Client: The target is the omega subunit of bacterial DNA-directed RNA polymerase.

Target sequence: MRLEKIAAKALENVGFDRYLLSIAVAKRANELATGKEPLVEVDVKKYKYTDIALMEIAEGKLKIEVEKES

Starting nanobody: QVQLQESGGGTVQPGGSLKLSCSAAPETFSSVNSVGWFRQAPGQEREFVAGIRWSDGSTYYADSVKGRFTISRDNAMNAVYLQMNSVKAEDTAVYYCAAKDVELRKSGLEVETYWGQGTQVTVSS

Co-folded model of the target and the binder:
Amino acid sequence: MRLEKIAAKALENVGFDRYLLSIAVAKRANELATGKEPLVEVDVKKYKYTDIALMEIAEGKLKIEVEKES
Amino acid sequence: QVQLQESGGGTVQPGGSLKLSCSAAPETFSSVNSVGWFRQAPGQEREFVAGIRWSDGSTYYADSVKGRFTISRDNAMNAVYLQMNSVKAEDTAVYYCAAKDVELRKSGLEVETYWGQGTQVTVSS
């Protein structure tokens, strides 16, 4: 899957919320950098952690759950 | 527990400027993943205005405010600001400070949002 299609699908999966997507990607990238296992089949030496996080969200392997307020 | 307090709201003329502040007390923003501003006009859904990712200070803006509003932070003062320039009538709304915290769970990432009570901004001639 081409990177622009991956980013577009990840954005769609968070309801087109660019701000939320950026926060989720940053959190997940940090987790991958500290040694957490990727949820997708990927060579971690060949991809940025942020790209891996985008792939995880785009493929539906990493779910983003937002708490409802009221 | 983090309590958010907005200040700086008021009435401003079209084309004018206003600066909003958000503070957290008694605790700091150090445990959250982002802090930002949302707004809600009567009869409309709450919408994103601007946000800061706390880990690296990256900023994000809604298209409707890009080039006119600037979000910034002061870590020493534990504060976040929204500088509103070139304001328009459509900027009239209650502005909310919001902090987001993201935690890894077994099934994915869970996002919690802490809201302030809001401060009114009115743009009128």

Where is the site?

Consultant: It spans a helical face of the target, from Tyr19 to Glu31, and the loop and strand from Lys61 to Ser70. Numbering runs sequentially along each chain, with no antibody scheme. Every structure and outcome here is computed, not measured. Each mutant is compared with the baseline, the best design so far.

Client: Take serine in place of Gly51, which grazes target Tyr19, and isoleucine in place of Leu109, which rests on target Ala24, Leu62 and Ile64. Predicted gain, loss or no change?

Consultant: A large loss, with no reliable pose. Either swap could be responsible.

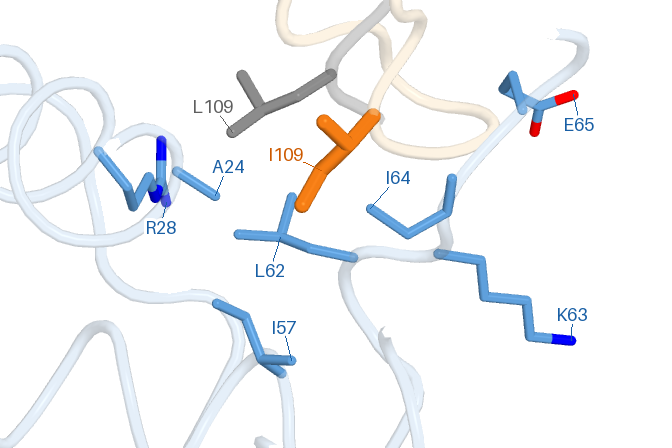
Isoleucine in place of Leu109 near target Ala24, Leu62 and Ile64, with old side chains gray, new ones orange and target residues blue. Throughout, dashed lines are the polar contacts of just the one model drawn; the text follows the consensus of the predictions, so the two can differ.

Client: Which way would methionine in place of Gly51, alone, move predicted binding?

Consultant: Sharply downward, and the complex becomes uncertain. Glycine may leave room that target Tyr19 needs.

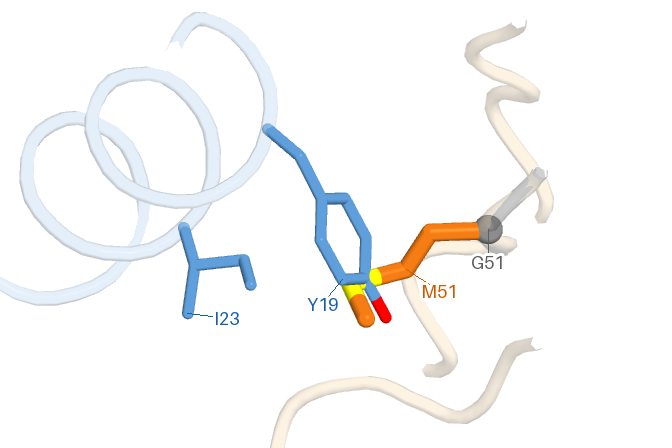
Methionine in place of Gly51, overlaid on the baseline pose near target Tyr19 and Ile23.

Client: Now phenylalanine in place of Tyr60, isoleucine in place of Leu104 and valine in place of Glu110. The old residues touch the target at Tyr19 and Ser22, at Glu31, and at Glu67, respectively. Is this a poorer predicted binder?

Consultant: No, a better one, and it becomes the baseline. Phe60 keeps the same partners, Ile104 adds target Lys27 and Arg28, and Val110 meets target Val66. The backbone pairing of CDR3, the nanobody's third binding loop, also shifts along the target strand. Removing an acid beside Glu67 plausibly relieves repulsion, but no swap can be credited alone.

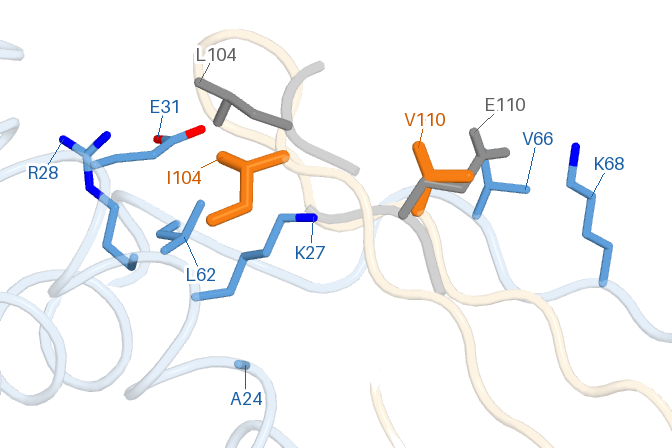
Isoleucine in place of Leu104 and valine in place of Glu110, with target Lys27, Arg28, Glu31 and Val66.

Client: Ser34 hydrogen-bonds to target Tyr19 and sits against Ile23. Is tyrosine in place of Ser34 predicted to be an improvement?

Consultant: No, a big step backward, without a trustworthy pose. The ring is probably too large to put a hydroxyl where serine does.

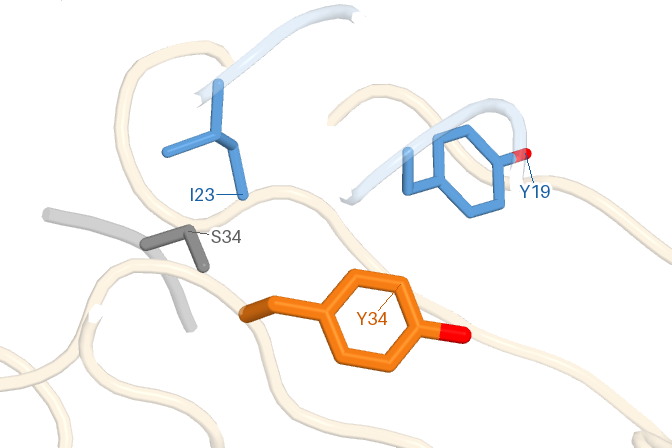
Tyrosine in place of Ser34, near target Tyr19 and Ile23.

Client: Consider threonine in place of Ser34, with tyrosine in place of Ser107, whose backbone bonds to target Lys63. Does the pair help or hurt in the prediction?

Consultant: It hurts badly, leaving the pose unresolved. Threonine's extra methyl could crowd target Tyr19, but Tyr107 may equally be the cause.

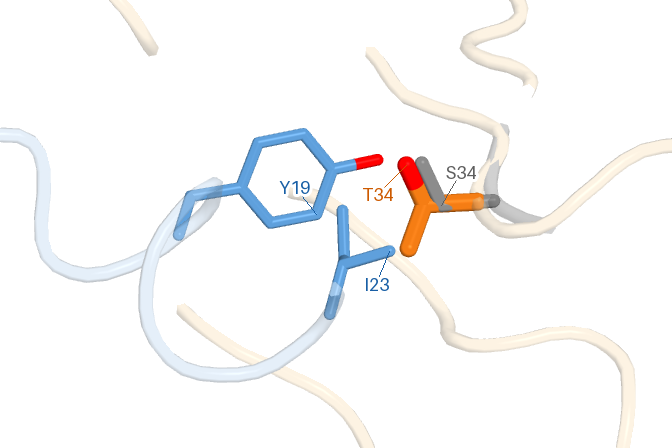
Threonine in place of Ser34, overlaid on the baseline pose near target Tyr19 and Ile23.

Client: Suppose I say that arginine in place of Gly51, beside target Tyr19, would impair predicted recognition. True?

Consultant: True, severely, and no convincing pose emerges. Serine, methionine and arginine differ chemically, yet all appear in losing mutants, which suggests a lack of space.

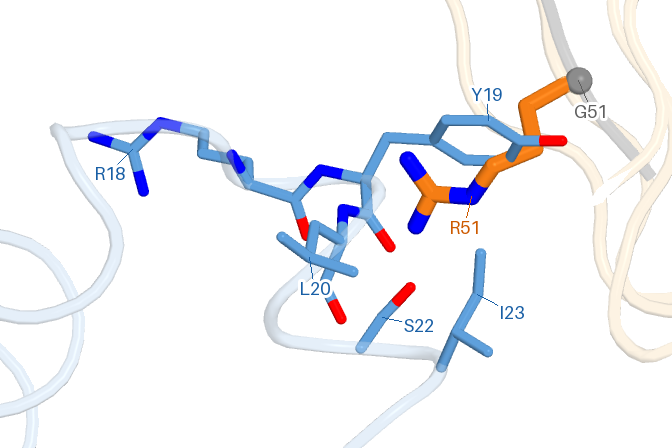
Arginine in place of Gly51, overlaid on the baseline pose near target Arg18, Tyr19 and Ile23.

Client: Next are aspartate in place of Arg53, aspartate in place of Ser107 and histidine in place of Thr113. Arg53 bonds to target Ser22's backbone and touches Ala26; the other two pair by backbone with target Lys63, and with Lys68 and Ser70. Expected gain, loss or no change?

Consultant: A heavy loss, with no dependable pose. Aspartate cannot donate arginine's hydrogen bond, though that is only one possible cause among three swaps.

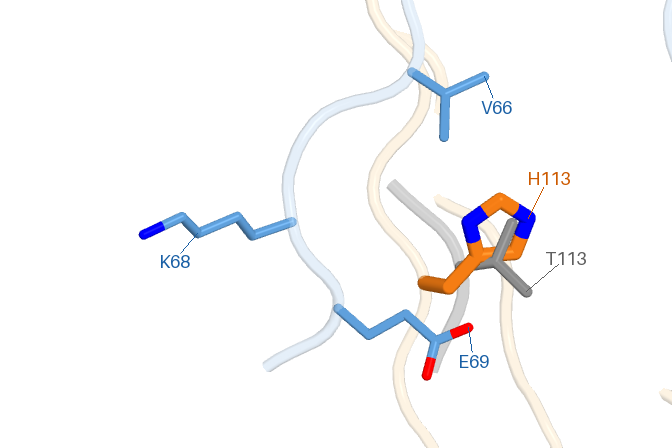
Histidine in place of Thr113, near target Val66, Lys68 and Glu69.

Client: Combine tyrosine in place of Ser34, leucine in place of Gly108 and glycine in place of Leu109. Ser34 holds target Tyr19, Gly108 skims target Leu62, Lys63 and Glu65, and Leu109 nestles by target Ala24 and Ile64. Where does modelled binding go?

Consultant: Far downward, and the placement is unclear. Tyr34 already fares badly alone, so this says little about the others, although glycine gives up leucine's hydrophobic packing.

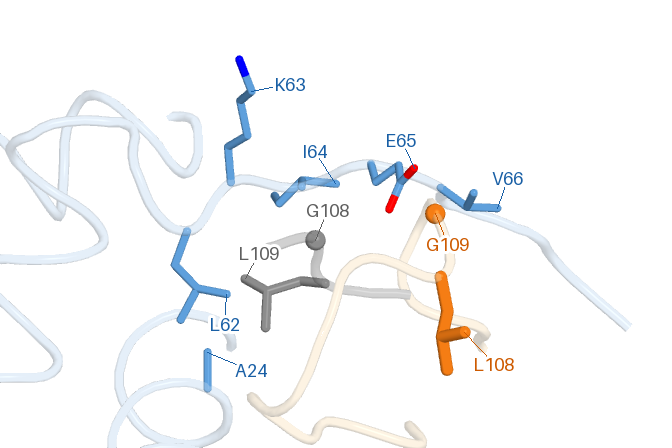
Leucine in place of Gly108 and glycine in place of Leu109, overlaid on the baseline pose near target Ala24 and Leu62 to Val66.

Client: What about threonine in place of Val102 and histidine in place of Val111? Val102 touches target Ile23 and bonds by backbone to Lys27; Val111 touches target Leu20 and pairs with the strand. A poorer predicted binder?

Consultant: Yes, much poorer, with no credible pose. Both swaps bring polar groups to hydrophobic partners, a likely cost that cannot be divided between them.

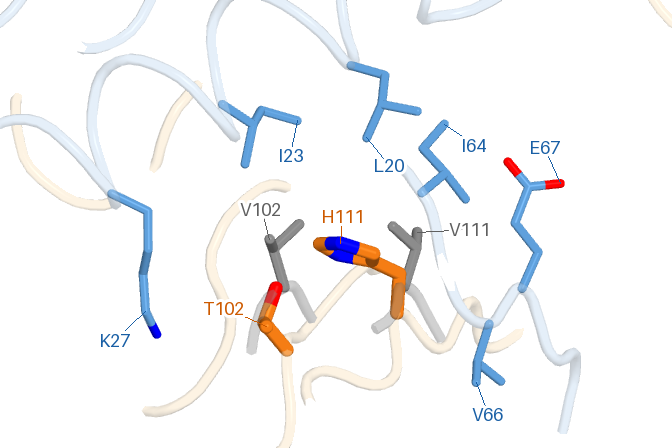
Threonine in place of Val102 and histidine in place of Val111, overlaid on the baseline pose near target Leu20, Ile23 and Lys27.

Client: At that same contact with target Leu20, is isoleucine in place of Val111 predicted to improve on the baseline?

Consultant: Yes, an improvement, and it is carried forward. Ile111 keeps Leu20 and the backbone bonds to target Val66 and Lys68, while adding Ile64 and Glu67. The extra carbon probably fills space between helix and strand, and isoleucine shares valine's strand-friendly branching.

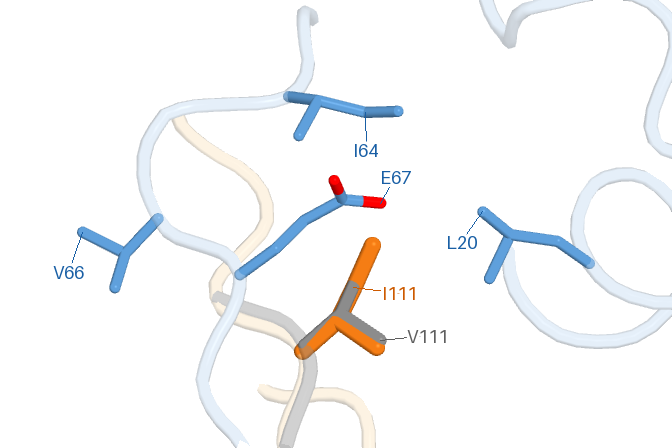
Isoleucine in place of Val111, with target Leu20, Ile64, Val66 and Glu67.

Client: Take leucine in place of Ile104, which lies on target Lys27, Arg28 and Glu31, and glutamine in place of Glu112, which forms a salt bridge with target Lys68 and a hydrogen bond with Ser70. Is that expected to help or hurt?

Consultant: It hurts greatly. Leu104 keeps only Glu31, and Gln112 merely brushes target Glu67. Nanobody Arg105 gains a salt bridge to Glu67, apparently too little to offset the lost packing and charge pairing. Either swap could dominate.

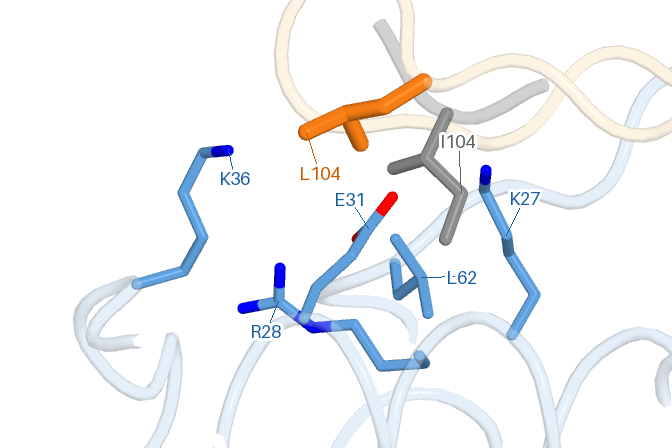
Leucine in place of Ile104, near target Lys27, Arg28 and Glu31.

Client: Gly108 has only slight contact with target Leu62, Lys63 and Glu65. Glutamine in place of Gly108 would impair modelled recognition: true?

Consultant: True, by a wide margin. Gln108 rests on Glu65, but neighboring Leu109 loses its packing on target Lys63 and its backbone bond to Val66. Glycine's flexibility may let the loop settle against the strand.

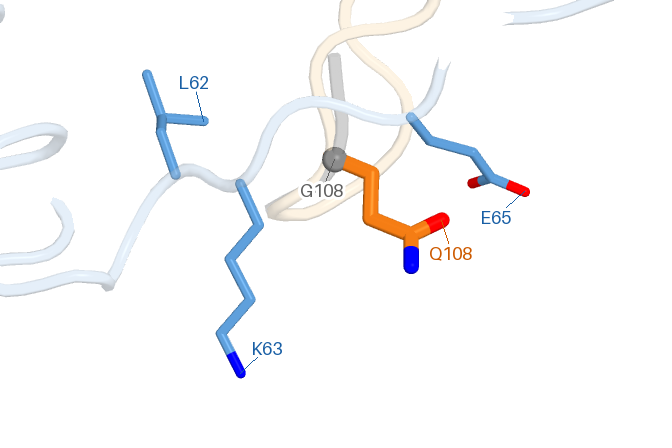
Glutamine in place of Gly108, near target Leu62, Lys63 and Glu65.

Client: Now isoleucine in place of Arg53, methionine in place of Leu109 and histidine in place of Thr113. The originals contact the target at Ser22 and Ala26, around Ala24 and Ile64, and at Lys68 and Ser70, respectively. Predicted gain, loss or no change?

Consultant: A large loss. Ile53 touches target Ser22 and Ile23 without the hydrogen bond. Met109 reaches target Lys27 and Arg28 but drops the backbone bond to Val66. His113 trades its strand pairing for contact with target Val66 and Glu69. Together, the lost hydrogen bonds seem to outweigh the new packing.

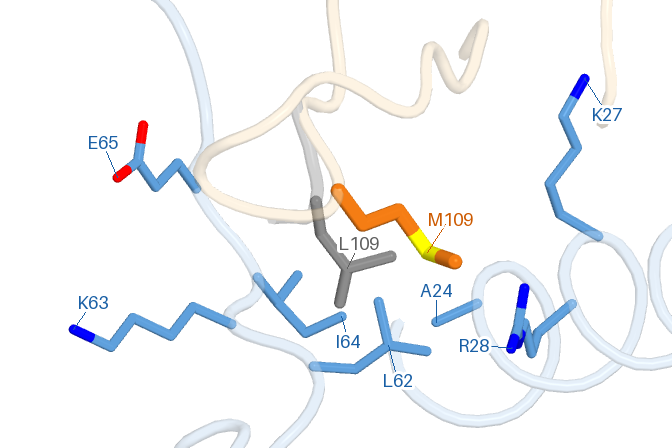
Methionine in place of Leu109, near target Ala24, Lys27, Arg28, Leu62 and Ile64.

Client: Lys100 lies against target Tyr19. In what direction, if any, would threonine in place of Lys100 move predicted binding?

Consultant: Steeply downward. Thr100 hardly reaches Tyr19, and nanobody Val35 loses its backbone bond to that residue. Lysine's long carbon chain probably helps seat the ring.

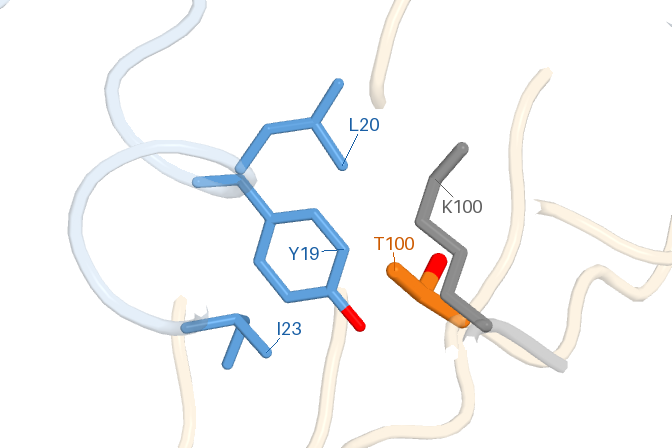
Threonine in place of Lys100, near target Tyr19, Leu20 and Ile23.

Client: Consider phenylalanine in place of Leu109, which touches target Ala24 and Leu62 to Ile64, and tyrosine in place of Val110, which touches target Val66. Is this mutant predicted to bind more poorly?

Consultant: No, it is predicted to bind better and becomes the baseline. Phe109 keeps leucine's contacts and backbone bonds and adds target Arg28 and Ile57, while Tyr110 covers target Glu65 as well as Val66. The rings likely bury more surface while preserving the strand pairing, though their separate shares are unknown.

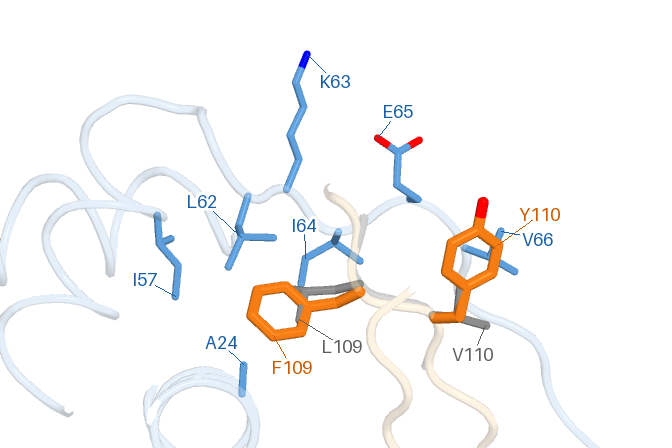
Phenylalanine in place of Leu109 and tyrosine in place of Val110, with target Ala24, Ile57 and Leu62 to Val66.

Client: Would tryptophan in place of Ser107, paired with target Lys63, plus aspartate in place of Glu112, bound to target Lys68 and Ser70, be a predicted improvement?

Consultant: No, a major step backward. Yet the backbone bond, salt bridge and hydrogen bond all survive, and only the packing on Ser70 disappears. The contacts do not explain so large a drop.

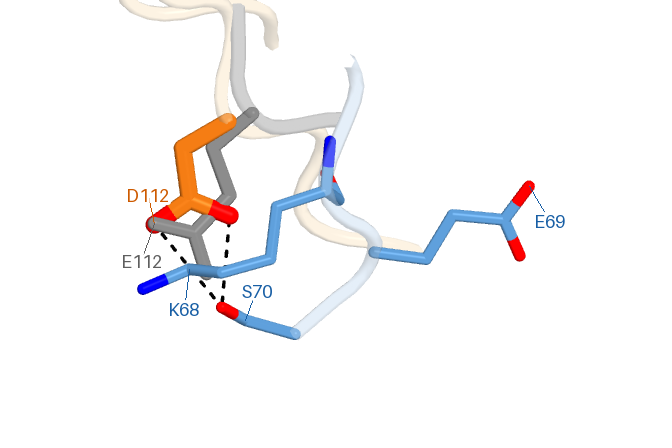
Aspartate in place of Glu112, near target Lys68, Glu69 and Ser70.

Client: Ile104 sits on target Lys27, Arg28 and Glu31. Does glutamine in place of Ile104 help or hurt modelled binding?

Consultant: It hurts considerably. The pose shifts, and Gln104 only grazes Glu31. Nanobody Val102 loses its packing on target Ile23 and its bond to Lys27, and Phe109 leaves target Ile57. Those charged target residues seem to offer their carbon stems as a packing surface. Leucine also reaches only Glu31, so shape probably matters alongside hydrophobicity.

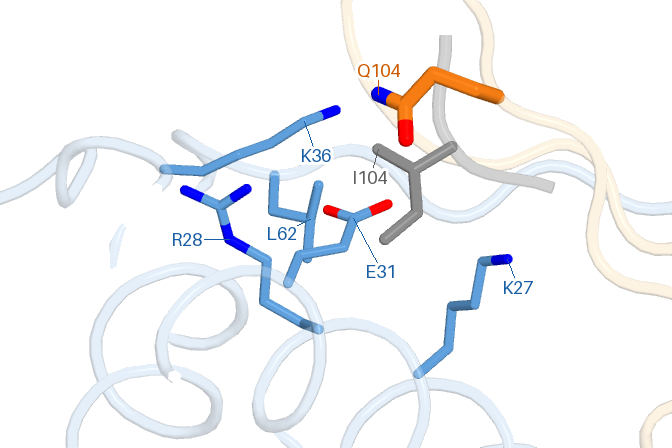
Glutamine in place of Ile104, near target Lys27, Arg28 and Glu31.

Client: Phe60 meets target Tyr19 and Ser22. Tryptophan in place of Phe60 would impair predicted recognition: true?

Consultant: True, strongly, and the pose is left in doubt. Tyrosine and phenylalanine both fit here, so the double ring is probably too bulky.

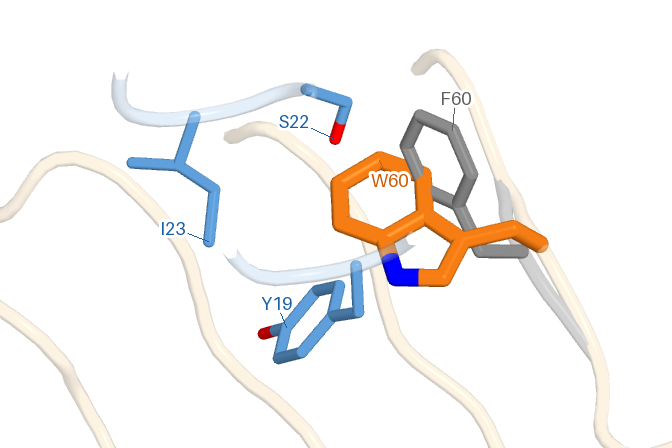
Tryptophan in place of Phe60, overlaid on the baseline pose near target Tyr19, Ser22 and Ile23.

Client: Which design is best overall?

Consultant: The one carrying Phe60, Ile104, Phe109, Tyr110 and Ile111. It is predicted to bind far better than the start, with a confidently modelled interface.

Its sequence: QVQLQESGGGTVQPGGSLKLSCSAAPETFSSVNSVGWFRQAPGQEREFVAGIRWSDGSTFYADSVKGRFTISRDNAMNAVYLQMNSVKAEDTAVYYCAAKDVEIRKSGFYIETYWGQGTQVTVSS

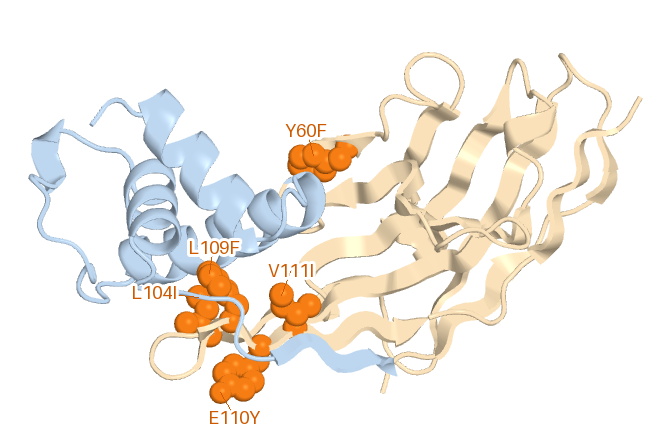
The final complex, with the target pale blue, the nanobody pale orange and side chains that differ from the start as orange spheres.

Client: What does this target want from a binder?

Consultant: The predictions favor a snug pocket around target Tyr19, built from the nanobody's small, hydrogen-bonding Ser34, the Val35 backbone, the rings of Phe38, Phe48 and Phe60, and the long Lys100, with Gly51 leaving room. Nearby, Arg53 bonds to the backbone of target Ser22.

They also favor CDR3 pairing by backbone with target Lys63 to Ser70 while presenting hydrophobic side chains: Val102 at target Ile23, Ile104 across Lys27 and Arg28, Phe109 among Ala24, Ile57 and Leu62, Tyr110 over Val66, and Ile111 between Leu20 and Ile64. Gly108 keeps the loop flexible, and Glu112 pairs with target Lys68.

They disfavor extra bulk at nanobody positions 34, 51, 60 and 108, a short side chain at 100 and glutamine at 104. Less certainly, since these come from combined swaps, they argue against an acid at 110, polar groups at 102 and 111, and trading strand hydrogen bonds for packing.